# Fitting a minibinder to a Limnothrix HPt domain

The surface covered by this binder was a largely helical face of an HPt domain-containing protein from *Limnothrix rosea* IAM M-220. It had acidic side chains at one end, a mixture of aliphatic, aromatic and polar groups across the middle, and an arginine at the other end. The 94-residue minibinder met it with its first two helices and the loop between them.

Target sequence: MNLVDFEKLDKLCGGDDKFCQEVFTTFVKVIPTYFNCLQMSLLEENSEDVLVISCQLRASAKRCCVDEVVKQCLILEKQIEANDLKGARETLERIREVLRRIQDEYPPNVSFLLS

Starting binder: MIREEKKRLIRRFLRMATLFKANAGMRNREELQEFLLIIEEVLEELKKLFPPEDFKFYSEFKEAVRSGSEEDIERAAKILERFYEKFKEKLEEL

Structure prediction before any mutation:
Amino acid sequence: MNLVDFEKLDKLCGGDDKFCQEVFTTFVKVIPTYFNCLQMSLLEENSEDVLVISCQLRASAKRCCVDEVVKQCLILEKQIEANDLKGARETLERIREVLRRIQDEYPPNVSFLLS
Amino acid sequence: MIREEKKRLIRRFLRMATLFKANAGMRNREELQEFLLIIEEVLEELKKLFPPEDFKFYSEFKEAVRSGSEEDIERAAKILERFYEKFKEKLEEL
């Protein structure tokens, strides 16, 4: 799986398949909230909030071993710190696409790990 | 304009409170405490624009966040839910 490193996720969860499923399902369920919060904060040009929300998304993505989201959040954060709002908008669109692929491949109401 | 500033701060608060609740199951105690401290900063700004009666239990919220114990983080989250509902209603009134 290019988007999610399930071997790493399983290792971090100590081989507890139910716990792994719960953690990842929770992440997928909060994706719309993360994106809406990021989008609204960037539209308001509230750089401080963008950084806070991006950091929160990055931490969740790291726990779920979704390395591309971690990478894009780091890029976004550096762009915001450099006051590169055009770059930040472009990076936000890449984040949208990655998050949408995750939602499409791993719907929150479907088991994708062993029970 | 003061009305628009009130709306902006309420929206900011509701946004952060929503994100906190959505992520609570994925966070350890220290991370929850750190995020609650950020939310406290937003509530301090709201406090400047709204009467003291809208901030019932705010002192208890601040004490619980400072403690950072698992029990007190849960208590702070319950108080946060009360602030969330109050300001959601106020936003609709503005």

All structures and effects on binding described here were computed, and none was measured in an experiment. Each mutant was made from the running best and compared with it.

## Helix 1 along the target face

On this prediction, Arg15His would make binding much weaker. The binder's Arg15 had lain against target Cys37, donated a hydrogen bond to Ser41 and formed salt bridges with Glu44 and Asp49. Histidine is shorter and mostly uncharged at neutral pH, so it probably could not serve that spread of partners. The mutant had no reliable pose in which to check this, and the starting design stayed in place.

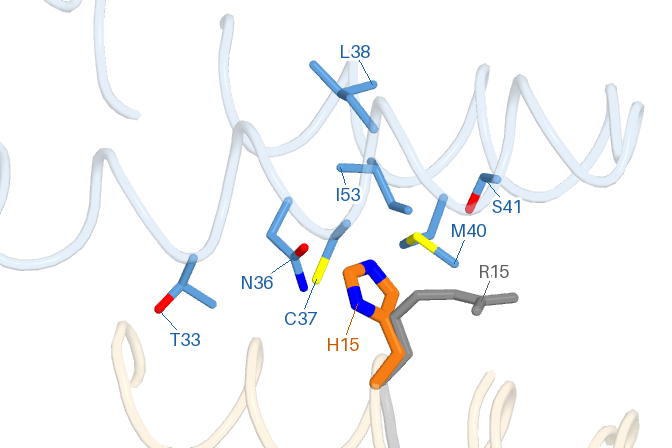
Arg15His laid onto the earlier design's pose near target Cys37, Met40 and Ser41, with the old side chain gray, the new one orange and target residues blue. Throughout, dashed lines are the polar contacts of just the one model drawn; the text goes by what most predictions agree on, which may be fewer bonds.

Leu19Phe seemed to diminish predicted affinity and was dropped. One turn along the helix, the binder's Leu19 had nestled among target Tyr34, Ile53 and Gln56. Phenylalanine kept the hydrophobic character but brought a larger, rigid ring, and the complex could no longer be modelled with confidence. The likely inference was that shape mattered here as well as greasiness.

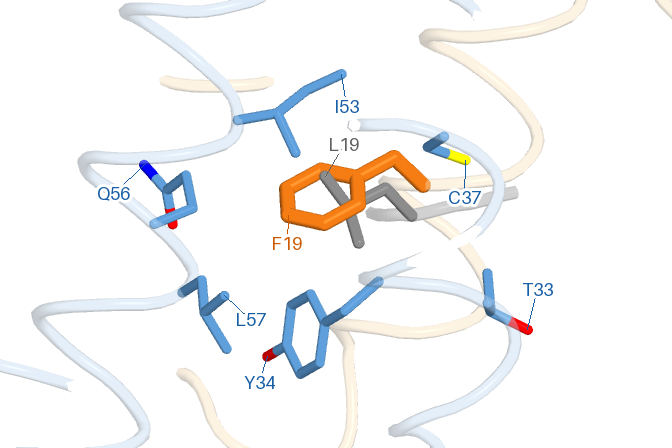
Leu19Phe beside target Tyr34, Ile53 and Gln56.

Given Arg15Lys, the model expected diminished binding, though the loss was smaller than with histidine. Lysine retained the positive charge, yet it too left the binder's placement uncertain. Its single ammonium group may have been a poor substitute for the broad guanidinium, which had engaged target Ser41, Glu44 and Asp49 together. Arg15 was retained.

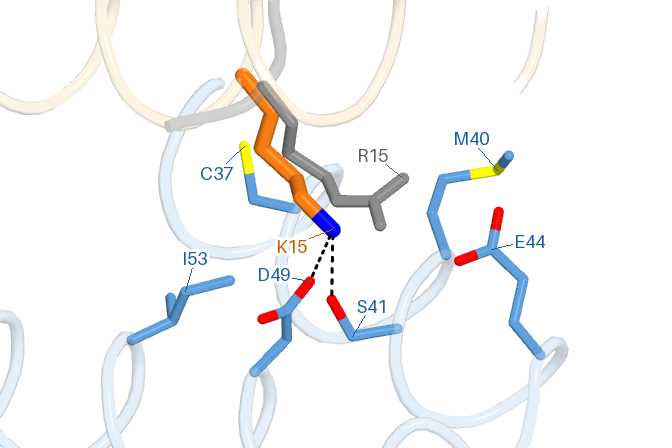
Arg15Lys near target Ser41, Glu44 and Asp49.

Under Asn23Ile, the interface was predicted to become stronger. The binder's Asn23 had touched target Tyr34 and made a hydrogen bond to it. Isoleucine gave up that bond, stayed against the tyrosine and added contact with target Gln56. An amide pays to shed its water on burial, so a compact nonpolar side chain was plausibly the better neighbor for this aromatic ring. This mutant became the running best.

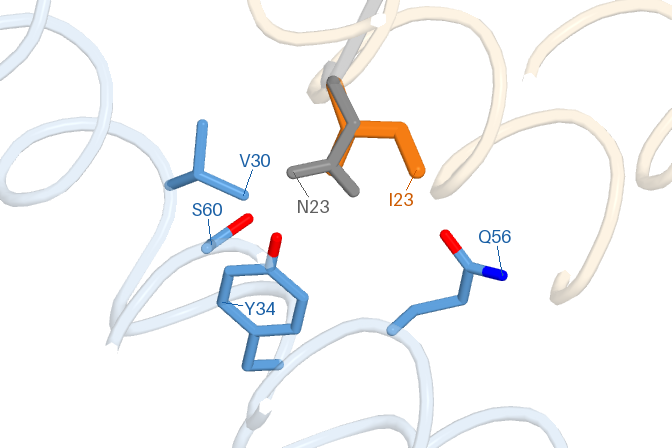
Asn23Ile beside target Tyr34 and Gln56.

## Around Tyr34 and Arg63 of the target

For Glu31Leu, the computed binding outlook was strongly negative. Glu31, on the binder's second helix, only grazed target Arg63 in the running best, although the two had formed a salt bridge in the starting design. So light a contact did not explain so large a loss, and the leucine mutant offered no dependable structure. Removing a negative charge near the arginine may have contributed. The substitution was discarded.

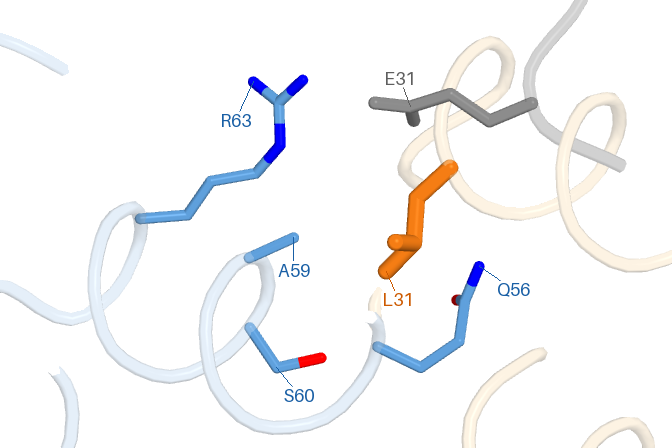
Glu31Leu near target Gln56, Ser60 and Arg63.

The predicted effect of Ile23Trp on binding was also strongly negative. The binder's isoleucine had fitted against target Tyr34 and Gln56, whereas with tryptophan no convincing arrangement of the two proteins emerged. An indole was probably too bulky for a space that had accommodated asparagine and isoleucine. Ile23 stayed.

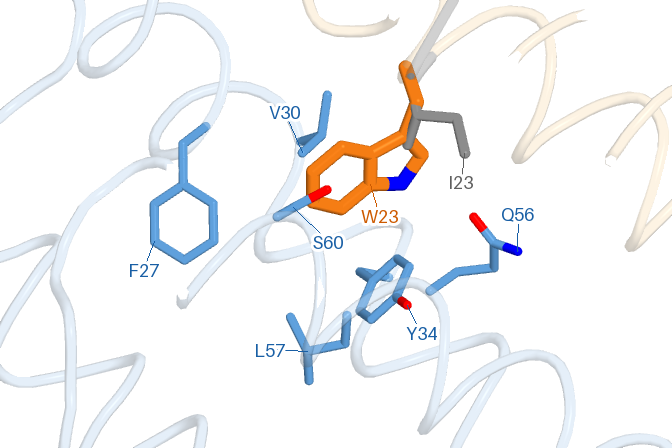
Ile23Trp among target Val30, Tyr34, Gln56 and Ser60.

On this prediction, Thr18Ser+Leu19Phe would weaken binding greatly. The binder's Thr18 had merely brushed target Thr33, while Leu19 now rested on Tyr34 and Ile53. The double mutant could not be placed with any certainty and was set aside. Phenylalanine had already been unfavorable alone, making it the natural suspect, but that was in a different background and the serine's share could not be separated.

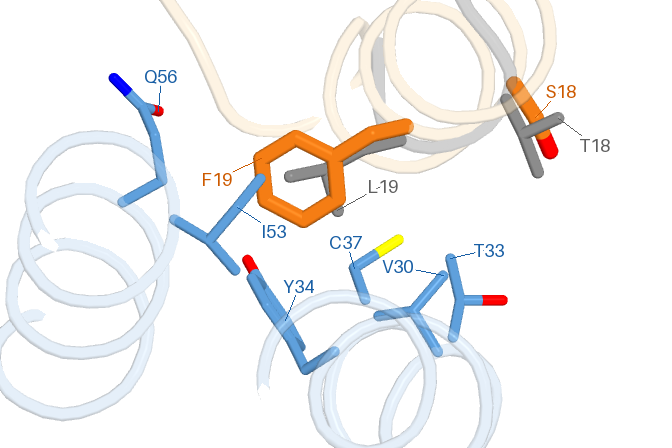
Thr18Ser+Leu19Phe near target Thr33, Tyr34 and Ile53.

Met16Val+Glu31Asn seemed to cut predicted affinity sharply and was likewise dropped. The binder's Met16 had stretched across target Asp49, Val52 and Ile53, and Glu31 lay at the fringe of Arg63. Valine has less reach than methionine and is less comfortable in a helix, while asparagine removed the charge at position 31. Either could have been responsible, and there was no trustworthy pose to distinguish them.

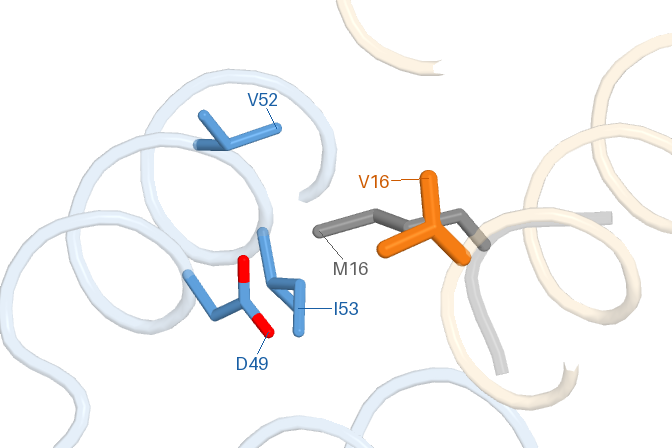
The Met16Val substitution of the double mutant, facing target Asp49, Val52 and Ile53.

Given Arg27Leu, the model expected essentially unaltered binding. Arg27, in the binder's loop, had hydrogen-bonded to target Ser60 and to both the side chain and backbone of Gln56, but it also held a positive charge close to Arg63. Leucine only skimmed Gln56 and Arg63. Nearby, binder Ala22 gained contact with target Thr33, Ile23 traded Gln56 for Val30, and Met16 lost Asp49. Relief of repulsion may have roughly offset the lost hydrogen bonds. The running best was unchanged.

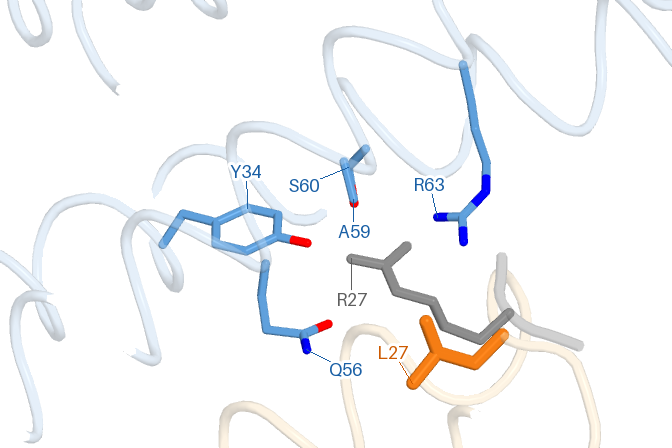
Arg27Leu near target Gln56, Ser60 and Arg63.

Under Leu19Trp, the modelled interface became far weaker, so leucine remained. The binder's contacts at this position, with target Tyr34 and Ile53, had no reliable counterpart in the mutant, whose pose was uncertain. Together with the phenylalanine result, this suggested a site of limited volume that did not welcome aromatic rings.

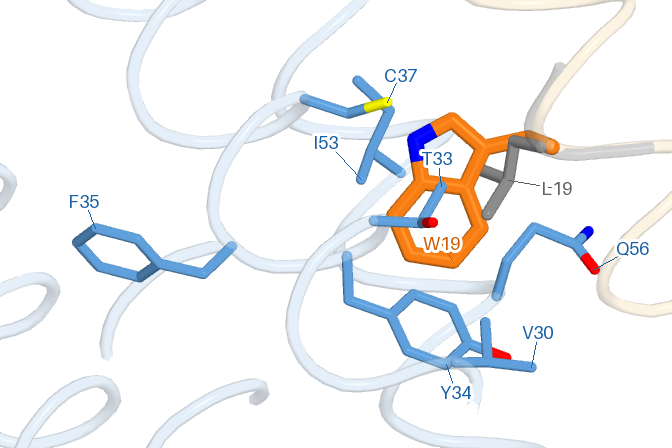
Leu19Trp laid onto the earlier design's pose, near target Tyr34, Cys37 and Ile53.

## The acidic end and the binder's outer helices

For Ile38His+Glu85Lys, the computed binding outlook was strongly positive. Ile38, on the binder's second helix, had touched only target Val52. Histidine kept that contact, extended to Glu48 and made a hydrogen bond to Asp49. Binder Phe35 also picked up Val52, while Met26 lost target Phe27 and Ser60.

An imidazole can both lie against a nonpolar group and donate a hydrogen bond, which suited this boundary between valine and carboxylates. Position 85, on helix 4, had no persistent target contact as either residue, though the charge reversal could have acted at a distance or through the binder's fold. The histidine offered the more visible explanation, but neither substitution was tested alone. Both were carried into the new running best.

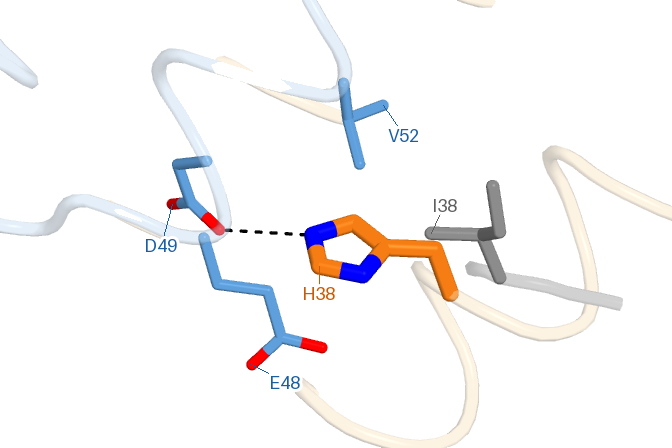
The Ile38His substitution of the double mutant, beside target Glu48, Asp49 and Val52.

The predicted effect of Tyr58Phe on binding was neutral. This residue on the binder's third helix made no lasting contact with the target, with or without its hydroxyl, so there was little at the interface for the substitution to alter. It was not adopted.

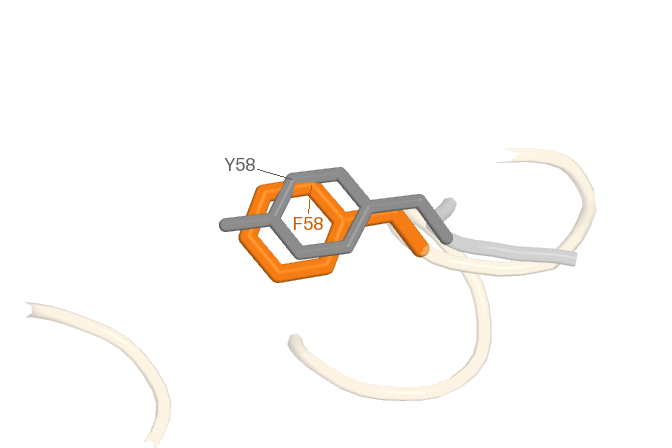
Tyr58Phe, with no target residue close enough to be drawn.

On this prediction, Arg8Lys would leave binding about the same. The binder's Arg8 had been just within reach of target Glu44. Lysine settled against that residue more fully, and binder Arg12 gained contact with Asn46. Unlike position 15, this peripheral site had no network of bonds to preserve, which probably explained its tolerance of the same exchange. The running best kept Arg8.

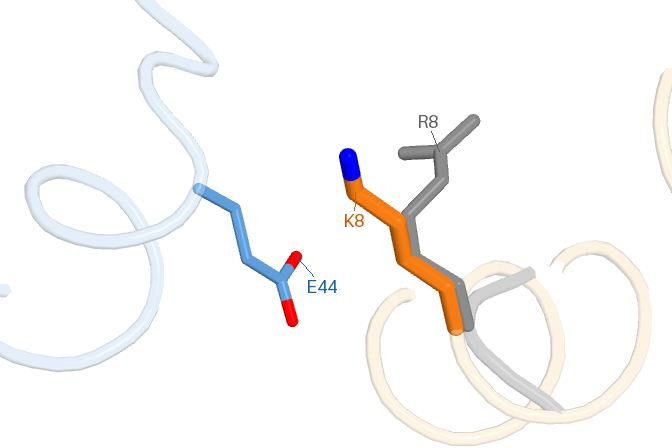
Arg8Lys beside target Glu44.

Met16Arg seemed to lower predicted affinity severely, and it was rejected. The binder's methionine had covered target Asp49, Val52 and Ile53. Arginine kept Val52 and formed a salt bridge with Asp49, but no longer touched Ile53. Its neighbors rearranged as well: Arg12 lost its own bridge to Asp49, and Arg15 gained bonds to Asp49 and Ser41 while leaving Met40. Leu19 shifted from target Thr33 to Gln56.

The mutant thus appeared to crowd positive charge around an aspartate that already had a partner, at the cost of hydrophobic contact. A new salt bridge was evidently not enough to make the exchange worthwhile.

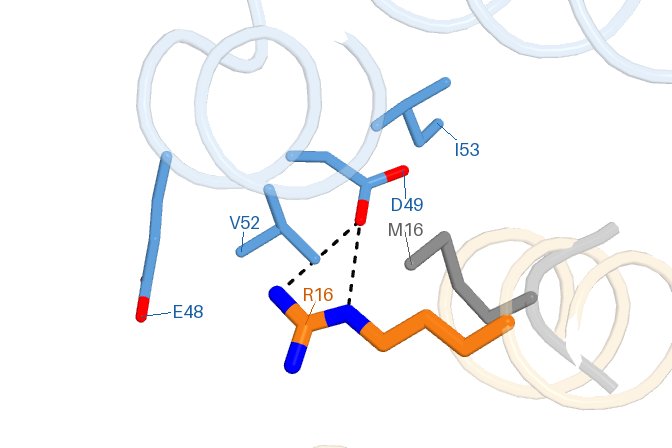
Met16Arg facing target Asp49, Val52 and Ile53.

## The binder's loop and the start of helix 2

Given Arg27Ser, the model expected improved binding. In the running best, the binder's Arg27 hydrogen-bonded to target Tyr34, Gln56 and Ser60, still with Arg63 close by. Serine surrendered those bonds and made only glancing contact with Gln56 and Arg63. However, binder Met26 gained target Phe27 and Val30, and Leu19 gained Cys37, although Met16 lost Val52.

Removal of the like charge was unlikely to be the whole story, since leucine had removed it without benefit. A small polar residue may have let the loop settle more comfortably, with the caveat that leucine was tried in an earlier background. This mutant became the running best.

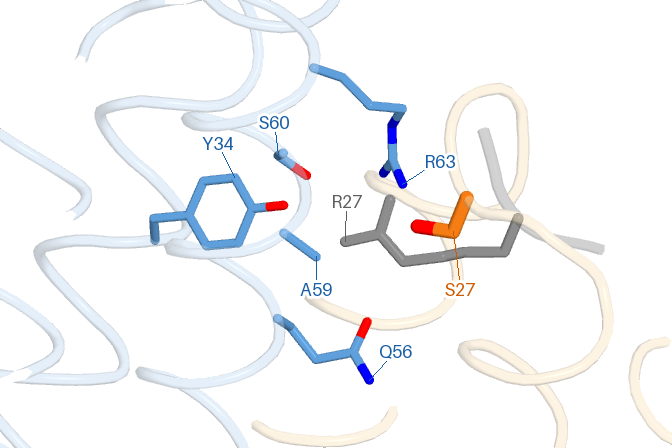
Arg27Ser near target Gln56, Ser60 and Arg63.

Under Met26Leu, the interface was predicted to become neither stronger nor weaker. The binder's Met26 had lain across target Thr26, Phe27, Val30 and Tyr34, with a backbone hydrogen bond to Arg63. Leucine preserved all of this except the tyrosine contact, and neighboring Ser27 gained a hydrogen bond to target Gln56. Either medium-sized hydrophobic side chain apparently served this patch, and methionine was kept.

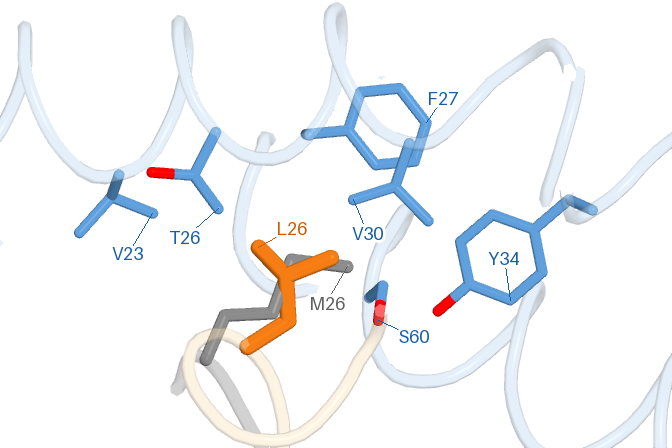
Met26Leu against target Thr26, Phe27 and Val30.

For Glu31Val, the computed binding outlook was negative. By now the binder's Glu31 formed a salt bridge with target Arg63 and a backbone hydrogen bond to Gln56. Valine made neither and retained only a faint contact with Gln56. As with the other replacements here, the loss was consistent with a need for negative charge beside the arginine. Glu31 was retained.

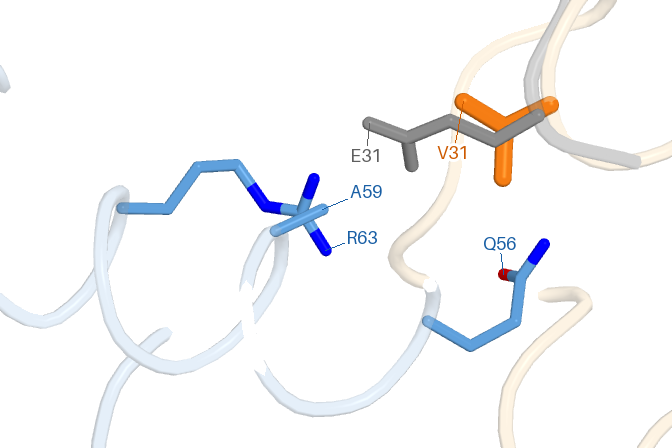
Glu31Val near target Gln56, Ala59 and Arg63.

## The resulting complex

The best design overall carried Asn23Ile+Arg27Ser+Ile38His+Glu85Lys. It was predicted to bind far better than the starting design, and its interface was modelled with confidence.

Final binder: MIREEKKRLIRRFLRMATLFKAIAGMSNREELQEFLLHIEEVLEELKKLFPPEDFKFYSEFKEAVRSGSEEDIERAAKILERFYKKFKEKLEEL

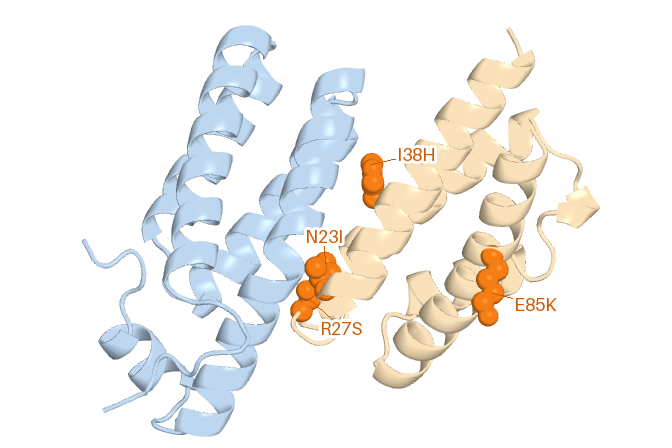
The whole final complex, with the target pale blue, the binder pale orange and the side chains that differ from the start shown as orange spheres.

## What this target wanted from a binder

Across the middle of the face, the predictions favored nonpolar side chains of moderate size. Binder Met16 covered target Ile53, Leu19 sat among Thr33, Tyr34, Cys37 and Ile53, and Ile23 met Tyr34 and Gln56. Methionine or leucine suited position 26, against target Thr26, Phe27 and Val30. Binder Ala22 and Phe35 added contacts but were never varied.

At the acidic end, they favored arginine at binder position 15, which finished paired with target Glu44, while the untested Arg12 paired with Asp49. Histidine at 38 fitted beside target Asp49 and Val52, although its support came only in combination with Lys85. Near target Arg63, the preference was for glutamate at binder position 31 and a small, neutral serine at 27.

The substitutions to avoid, on these predictions, were aromatic rings at binder position 19, tryptophan at 23, arginine at 16, histidine or lysine at 15, and loss of the carboxylate at 31. Extra hydrogen bonds or salt bridges did not reliably help, and seemed least useful where they displaced nonpolar contact or brought like charges together.